The starting design is a 94-residue minibinder that lays its first strand along a strand of the target and rests its third helix against neighboring helices and loops. The target is a DUF4326 domain-containing protein from Streptomycetaceae, possibly one domain of it.

Target sequence: MSPTRIKRERTRGWRAPEGAIYVGRGTAWGNPYAVVRQADGLYGIPDPIDSLSTWATFDYERDARAEAALLFRAWIAERPTLIARARRELAGRNLMCWCPLDQPCHADVLLELANGGDQ

Starting design: VKKYKHPPVHLSVRRGEITLTIYNSDGSVVGIVPLNGLSPEEIIRRLKEYMQKDPVGREVVRILEEEVKKRPMTFSALLFLLQRLWRELKERNQ

In silico complex, binder last:
């Protein structure tokens, strides 16, 4: 059974599956490139170091999330120690975050790096 | 005194239009580049046109030109590297 993404839910009674690892914000696995719905209804990606600045702005959530995941891929590619840790700690594990399963997510990048890279 | 921290560029994807706004260090706009249909190499040439008066910008462009020759780059990787180089070189240029 290949490991997969799990969407964390807020519904009453929902519980994380046994053995799933949360990879969202606040963990070592978090994507520094957040997607934020702005007051004007657009989707922004703030600068991860200076959150008062905005890196990118999009009409559609899917496009913003796709860019955020691609930025995460570029970001983690410069961090070989974190990649090695992902291979040790995340291999074979389902990865959990808040992102809808039909949307792009940095957890897809982590699944690739930990399980299917073969590189 | 630092009045404004700003990435050198901002990407806008709206109504089917992909545009890149290029900023001075003071936050004013240098130029707006429509990106639809441009390759990473074409984008770098356009950046060069707008950034050549800034020593940090010239060095960023020089490095981007070298990196794109080494391997294919996605648009997102290009923008990530641009932002990272700008921040890094700006800090060294204290």
């Amino acid at each position: 059974m290949s490991p997969t993404r799990i969407k964390r839910e807020r519904t009453r009674g929902w519980r994380a599956p046994e053995g799933a690892i949360y990879v969202g914000r606040g963990t070592a696995w978090g994507n520094p490139y957040a997607v934020v719905r702005q007051a004007d209804g657009l989707y922004g990606i703030p600068d991860p170091i200076d959150s008062l600045s905005t890196w990118a702005t999009f009409d559609y959530e899917r496009d913003a999330r796709a860019e955020a995941a691609l930025l995460f891929r570029a970001w983690i590619a410069e961090r070989p120690t974190l990649i090695a840790r992902a291979r040790r700690e995340l291999a074979g594990r389902n990865l959990m975050c808040w992102c809808p399963l039909d949307q792009p997510c940095h957890a897809d990048v982590l699944l690739e790096l930990a399980n299917g890279g073969d590189q | 005194v630092k009045k404004y921290k700003h990435p050198p560029v901002h990407l806008s994807v709206r109504r089917g239009e992909i545009t890149l706004t290029i900023y001075n260090s003071d936050g004013s706009v240098v130029g707006i580049v429509p990106l639809n249909g441009l390759s990473p190499e074409e984008i770098i040439r356009r950046l060069k046109e707008y950034m050549q008066k800034d020593p940090v910008g010239r060095e960023v462009v020089r490095i981007l030109e070298e990196e794109v020759k080494k391997r294919p780059m996605t648009f997102s990787a290009l923008l990530f590297l641009l932002q990272r180089l700008w921040r890094e070189l700006k800090e060294r240029n204290q």

The binder's Leu11 and Val13 pair through their backbones with the target's Trp55, Thr57 and Asp59, while binder helix residues 76, 80, 83, 84 and 87 face the target. All structures and binding outcomes here are computed, and none has been measured in an experiment. Each design makes one substitution in the running best, initially the starting design, and is compared with it.

The binder's helix residue Gln83 packs against the target's Trp55. What happens on changing glutamine 83 to lysine?

Result: The design is predicted to bind much more weakly, and no reliable bound arrangement emerges. A flexible, charged side chain may be a poor neighbor for this tryptophan.

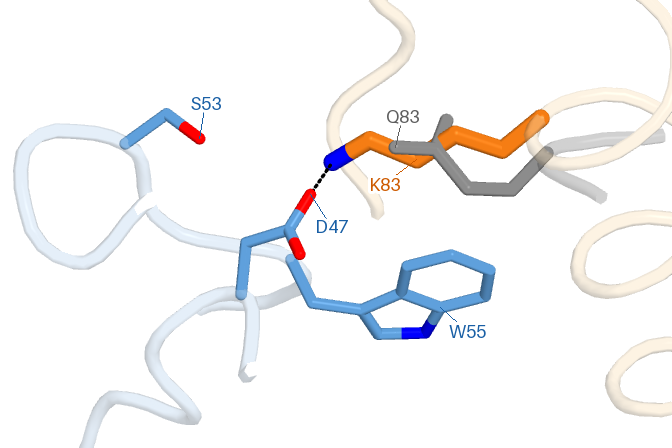
Glutamine 83 to lysine near target Asp47, Ser53 and Trp55, with the old side chain gray, the new one orange and target residues blue. Dashes in these pictures mark polar contacts in a single prediction; a bond that most other predictions lack is treated as absent in the text.

On the binder's strand, Arg14 touches the target's Leu42 and forms a salt bridge with its Asp59. What follows from reversing the charge, arginine 14 to glutamate?

Result: Predicted binding is about the same, and arginine stays. Glutamate still touches Asp59, so the lost salt bridge seems to contribute little.

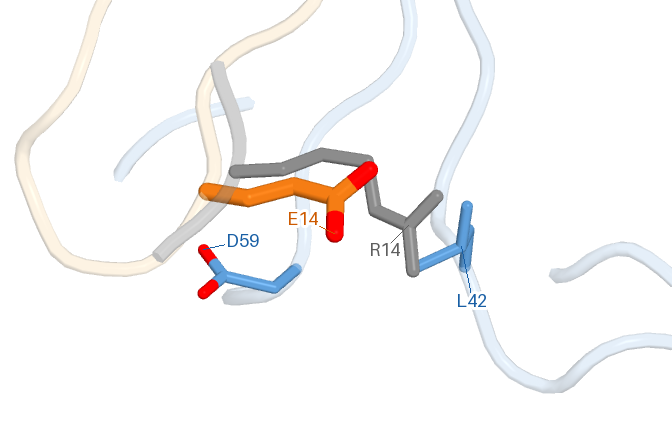
Arginine 14 to glutamate, with target Leu42 and Asp59.

The binder's His10, also on the strand, lies across target residues Thr54 to Thr57 and hydrogen bonds to Thr57. How does histidine 10 to glycine fare?

Result: It is predicted to bind far more weakly, and its placement on the target becomes uncertain. Glycine removes the side chain and loosens the backbone, either of which could undermine strand pairing.

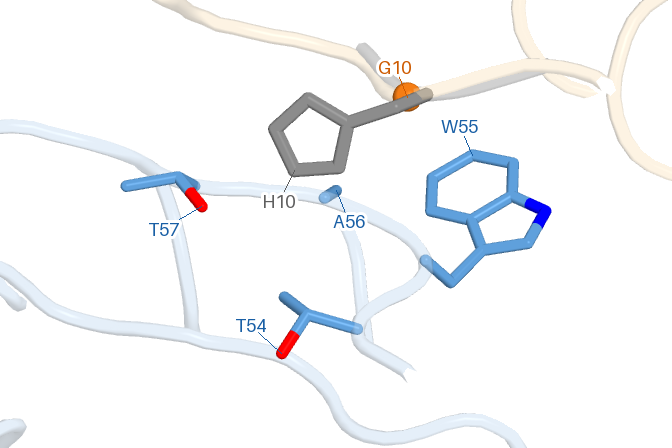
Histidine 10 to glycine, with target Thr54, Trp55, Ala56 and Thr57.

Besides pairing with the target's strand, the binder's Val13 rests on target Phe58. What does valine 13 to arginine do?

Result: This design is predicted to bind more weakly. Arginine keeps those contacts and reaches the target's Asp63, but compact, branched valine probably suits the strand and the aromatic ring better.

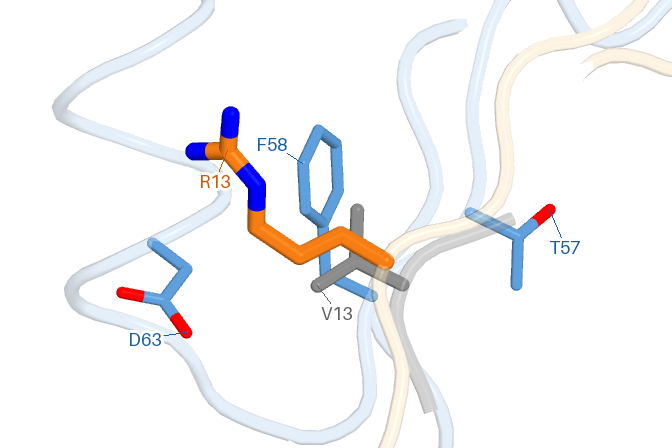
Valine 13 to arginine, with target Thr57, Phe58 and Asp63.

The binder's helix residue Arg84 makes a salt bridge with the target's Glu78. What is the effect of arginine 84 to glutamine?

Result: Predicted binding hardly changes, and arginine is retained. Glutamine only grazes Glu78, suggesting that this charge pair is dispensable too.

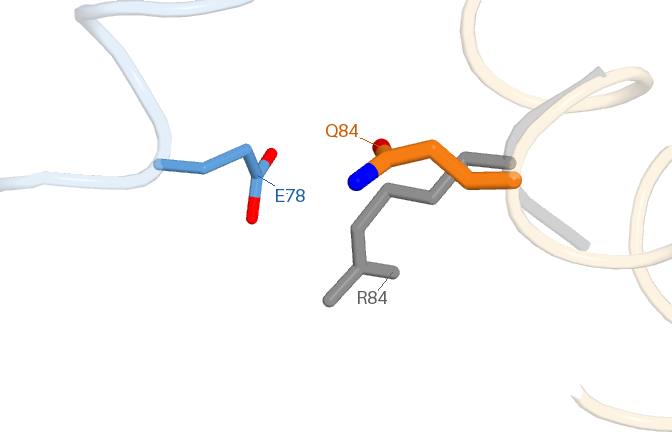
Arginine 84 to glutamine, with target Glu78.

From the same helix, the binder's Phe80 sits against the target's Tyr33, Ala74, Trp75 and Glu78. What comes of phenylalanine 80 to tyrosine?

Result: The design is predicted to bind more tightly and becomes the running best. The ring keeps its neighbors and gains a hydrogen bond to Glu78, likely because a hydroxyl suits the polar rim of this site. The binder's His6 also gains a backbone hydrogen bond to target Ser53.

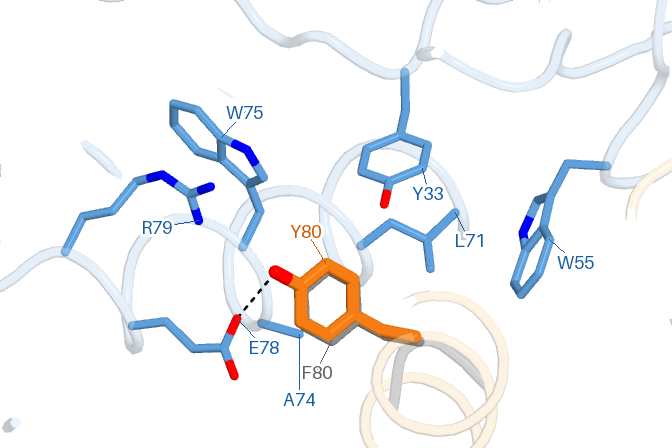
Phenylalanine 80 to tyrosine, with target residues including Tyr33, Ala74, Trp75 and Glu78.

Farther along the helix, the binder's Arg87 forms a salt bridge with Asp47 and touches Ile49, both in a target loop. How does arginine 87 to leucine compare?

Result: Weaker binding is predicted. Leucine just brushes Asp47 and loses Ile49, apparently lacking both the reach and the charge for this loop.

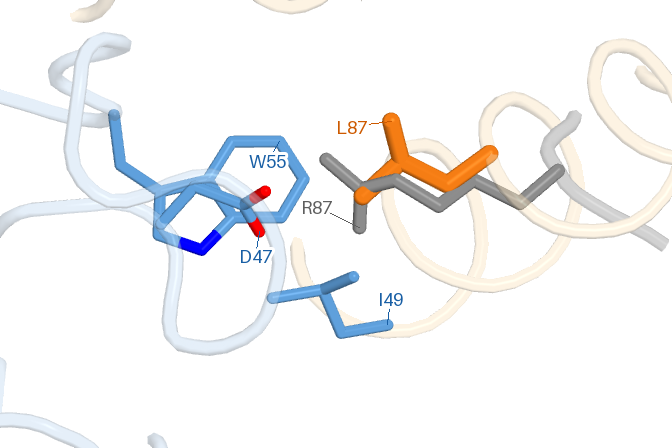
Arginine 87 to leucine, with target Asp47, Ile49 and Trp55.

The binder's Arg84 still pairs with the target's Glu78. What about arginine 84 to phenylalanine?

Result: It is predicted to bind more weakly. Phenylalanine finds no lasting partner, and the binder's Tyr80 loses its hold on Glu78, although its His10 gains a hydrogen bond to the target's Thr54 backbone. Since glutamine was tolerated, disturbing Tyr80 may matter more than losing the charge.

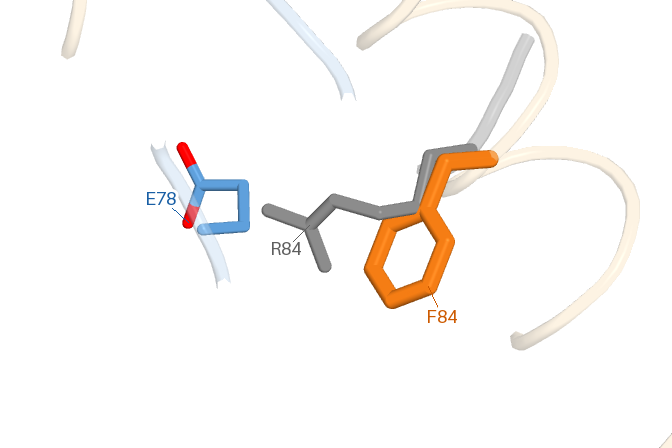
Arginine 84 to phenylalanine, with target Glu78.

The binder's Gln83 touches the target's Trp55 without hydrogen bonding to it. What does glutamine 83 to histidine bring?

Result: This design is predicted to bind more tightly and takes over as the running best, carrying Tyr80 with it. Histidine both packs against Trp55 and hydrogen bonds to it, which plausibly outweighs losing the bond between binder His6 and target Ser53.

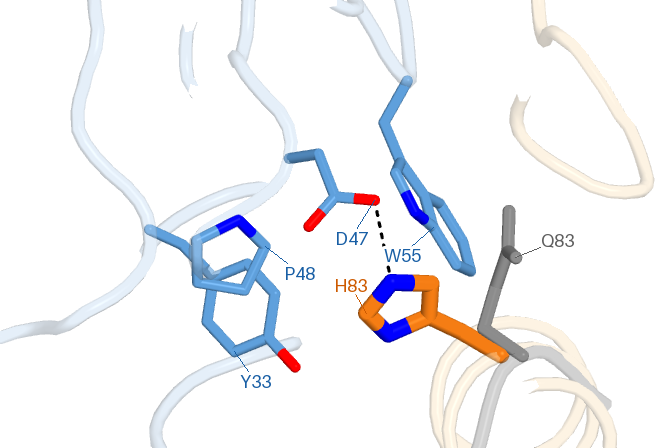
Glutamine 83 to histidine, with target Tyr33, Asp47, Pro48 and Trp55.

The binder's Tyr80 keeps its packing partners and now hydrogen bonds to the target's Glu78 and Arg79. What happens on reverting tyrosine 80 to phenylalanine?

Result: The reversion is predicted to bind more weakly. The ring stays packed and also touches target Trp55, but the hydrogen bonds vanish, again pointing to the hydroxyl's value.

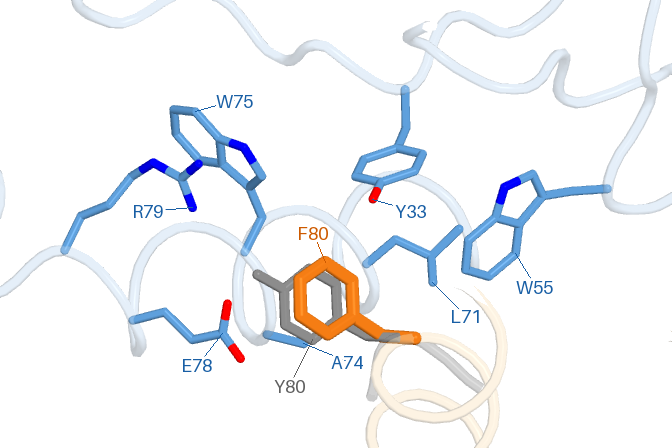
Tyrosine 80 to phenylalanine, with target residues including Trp55, Trp75, Glu78 and Arg79.

The binder's His83 meets the target's Trp55 through packing and a hydrogen bond. How does histidine 83 to asparagine perform?

Result: Predicted binding is weaker. Asparagine still touches Trp55 but makes no hydrogen bond, so polarity alone seems insufficient without histidine's shape.

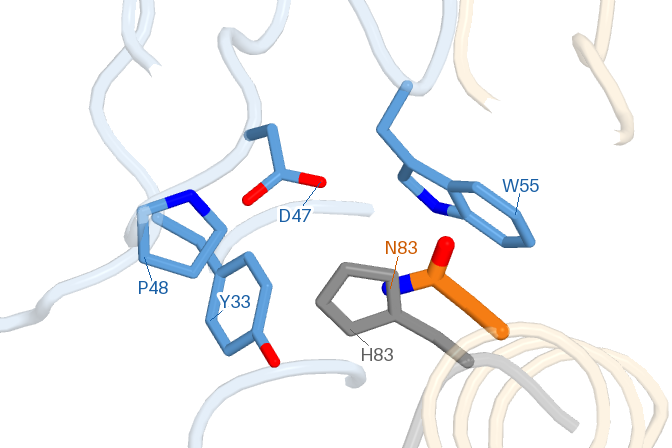
Histidine 83 to asparagine, with target Tyr33, Asp47, Pro48 and Trp55.

The binder's helix residue Leu81 makes only glancing contact with the target's Glu78. What does leucine 81 to tyrosine change?

Result: Predicted binding stays roughly level, and leucine remains. Tyrosine does settle against Glu78, but extra contact at this edge appears to add little.

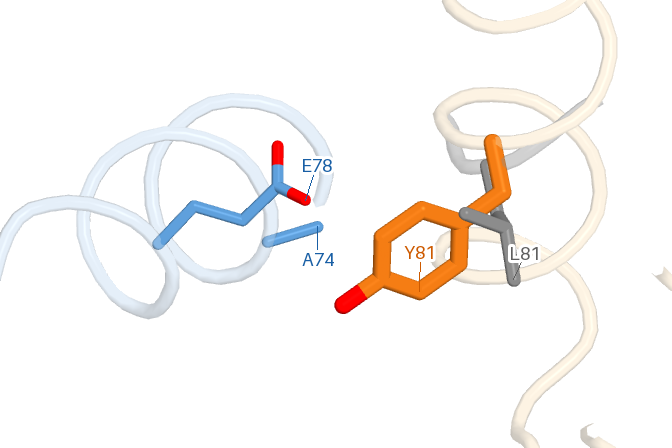
Leucine 81 to tyrosine, with target Ala74 and Glu78.

The binder's Tyr80 lies among the target's Tyr33, Ala74 and Trp75, bonding to Glu78 and Arg79. What follows from tyrosine 80 to asparagine?

Result: The design is predicted to bind much more weakly. Asparagine hydrogen bonds to Tyr33 but gives up the ring's packing, and the binder's Arg84 no longer packs against Glu78. Compared with phenylalanine's smaller penalty, this suggests that the ring supplies most of tyrosine's contribution.

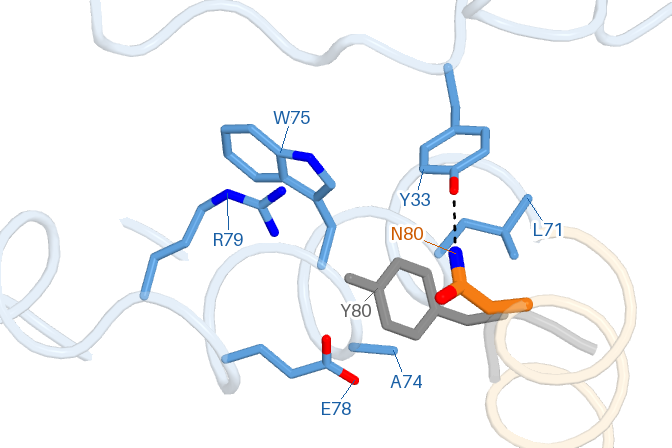
Tyrosine 80 to asparagine, with target residues including Tyr33, Ala74, Trp75 and Glu78.

In the loop before the binder's strand, Pro7 now skims the target's Ser53, Thr54 and Trp55. How does proline 7 to isoleucine turn out?

Result: It is predicted to bind more tightly and becomes the running best, keeping Tyr80 and His83. Isoleucine packs against Trp55, and the binder's Leu79 gains contact with target Leu71. Better burial of hydrophobic surface is the likely reason.

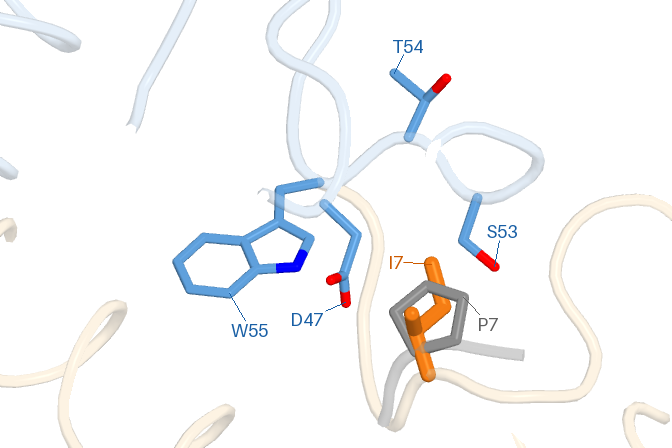
Proline 7 to isoleucine, with target Asp47, Ser53, Thr54 and Trp55.

The binder's Arg87 still holds its salt bridge to target Asp47 and its contact with Ile49. What is the effect of arginine 87 to tyrosine?

Result: The design is predicted to bind more weakly. Tyrosine touches both residues and hydrogen bonds to Asp47. Binder Ile7 also reaches Asp47 and binder Arg14 regains its salt bridge to target Asp59, but the Leu79 contact with target Leu71 goes. As with leucine, the missing positive charge is a likely cost.

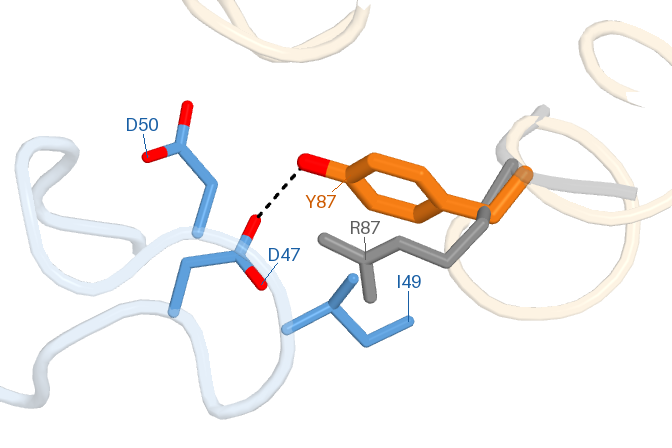
Arginine 87 to tyrosine, with target Asp47, Ile49 and Asp50.

The binder's His83 remains packed against and hydrogen bonded to the target's Trp55. What about histidine 83 to tyrosine?

Result: Far weaker binding is predicted. Tyrosine touches Trp55 and Asp47 but hydrogen bonds to Asp47 instead, and binder Leu79 loses target Leu71. The longer ring may shift the helix out of position.

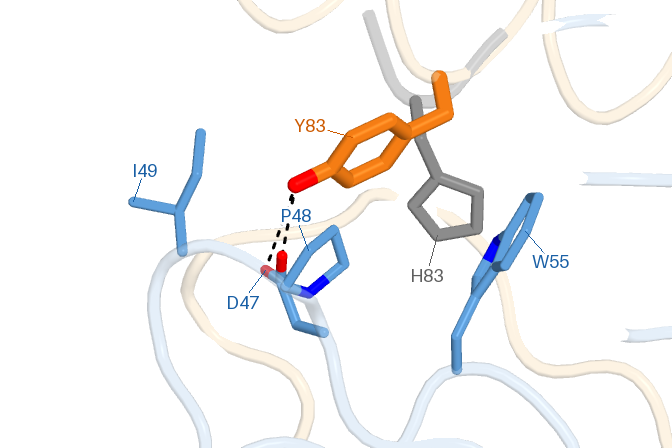
Histidine 83 to tyrosine, with target Asp47, Pro48, Ile49 and Trp55.

The binder's strand residue Leu11 pairs with the target's Trp55 and Thr57 and rests its side chain on Ala56. What does leucine 11 to phenylalanine do?

Result: This design is predicted to bind much more weakly. Phenylalanine keeps those contacts and adds target Phe58, while binder His10 and Arg14 gain bonds to target Thr54 and Asp59, respectively. The contacts do not explain the drop, though crowding is possible.

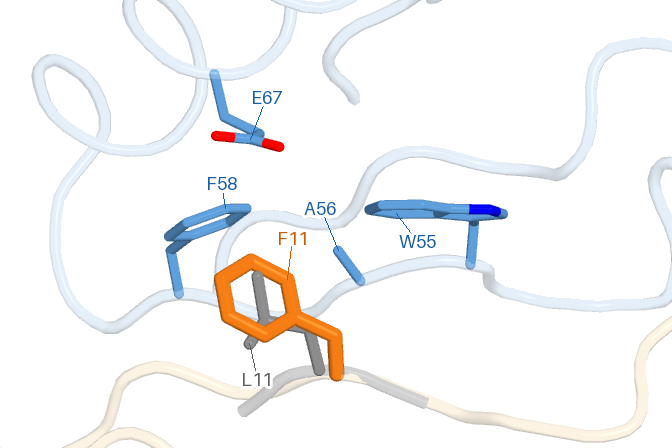
Leucine 11 to phenylalanine, with target Trp55, Ala56, Phe58 and Glu67.

The overall best combines proline 7 to isoleucine, phenylalanine 80 to tyrosine and glutamine 83 to histidine. It is predicted to bind much more tightly than the starting design, with a confidently modelled interface.

Final design: VKKYKHIPVHLSVRRGEITLTIYNSDGSVVGIVPLNGLSPEEIIRRLKEYMQKDPVGREVVRILEEEVKKRPMTFSALLYLLHRLWRELKERNQ

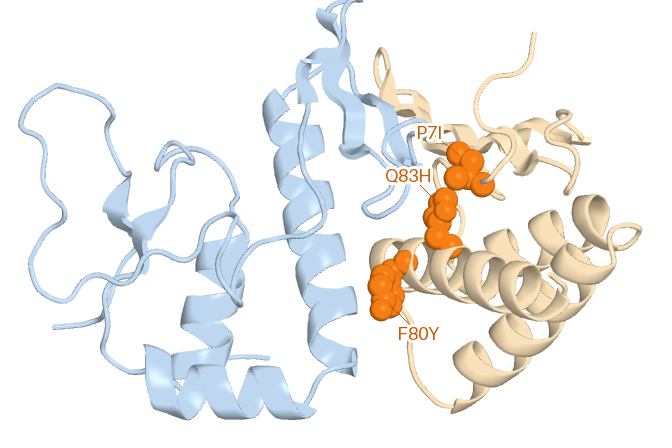
The whole final complex, with the target pale blue, the binder pale orange and the side chains that differ from the start as orange spheres.

Against this target, the predictions favor a binder strand paired with the target's Trp55 to Asp59, carrying histidine at 10 and modest aliphatic side chains at 11 and 13. The target's Trp55 is best met by hydrophobic isoleucine at binder position 7 and a compact, hydrogen-bonding histidine at 83. Binder position 80 calls for an aromatic ring against the target's Tyr33, Ala74 and Trp75, ideally tyrosine to bond with Glu78 and Arg79. Position 87 favors a long, positive side chain facing target Asp47.

The predictions are more forgiving at binder positions 14 and 81, and at 84 when it stays polar. They disfavor glycine at 10, phenylalanine at 11 or 84, arginine at 13, a small polar residue at 80, lysine, asparagine or tyrosine at 83, and leucine or tyrosine at 87. Throughout, they favor side chains whose size and chemistry fit the site over ones that merely touch more of the target.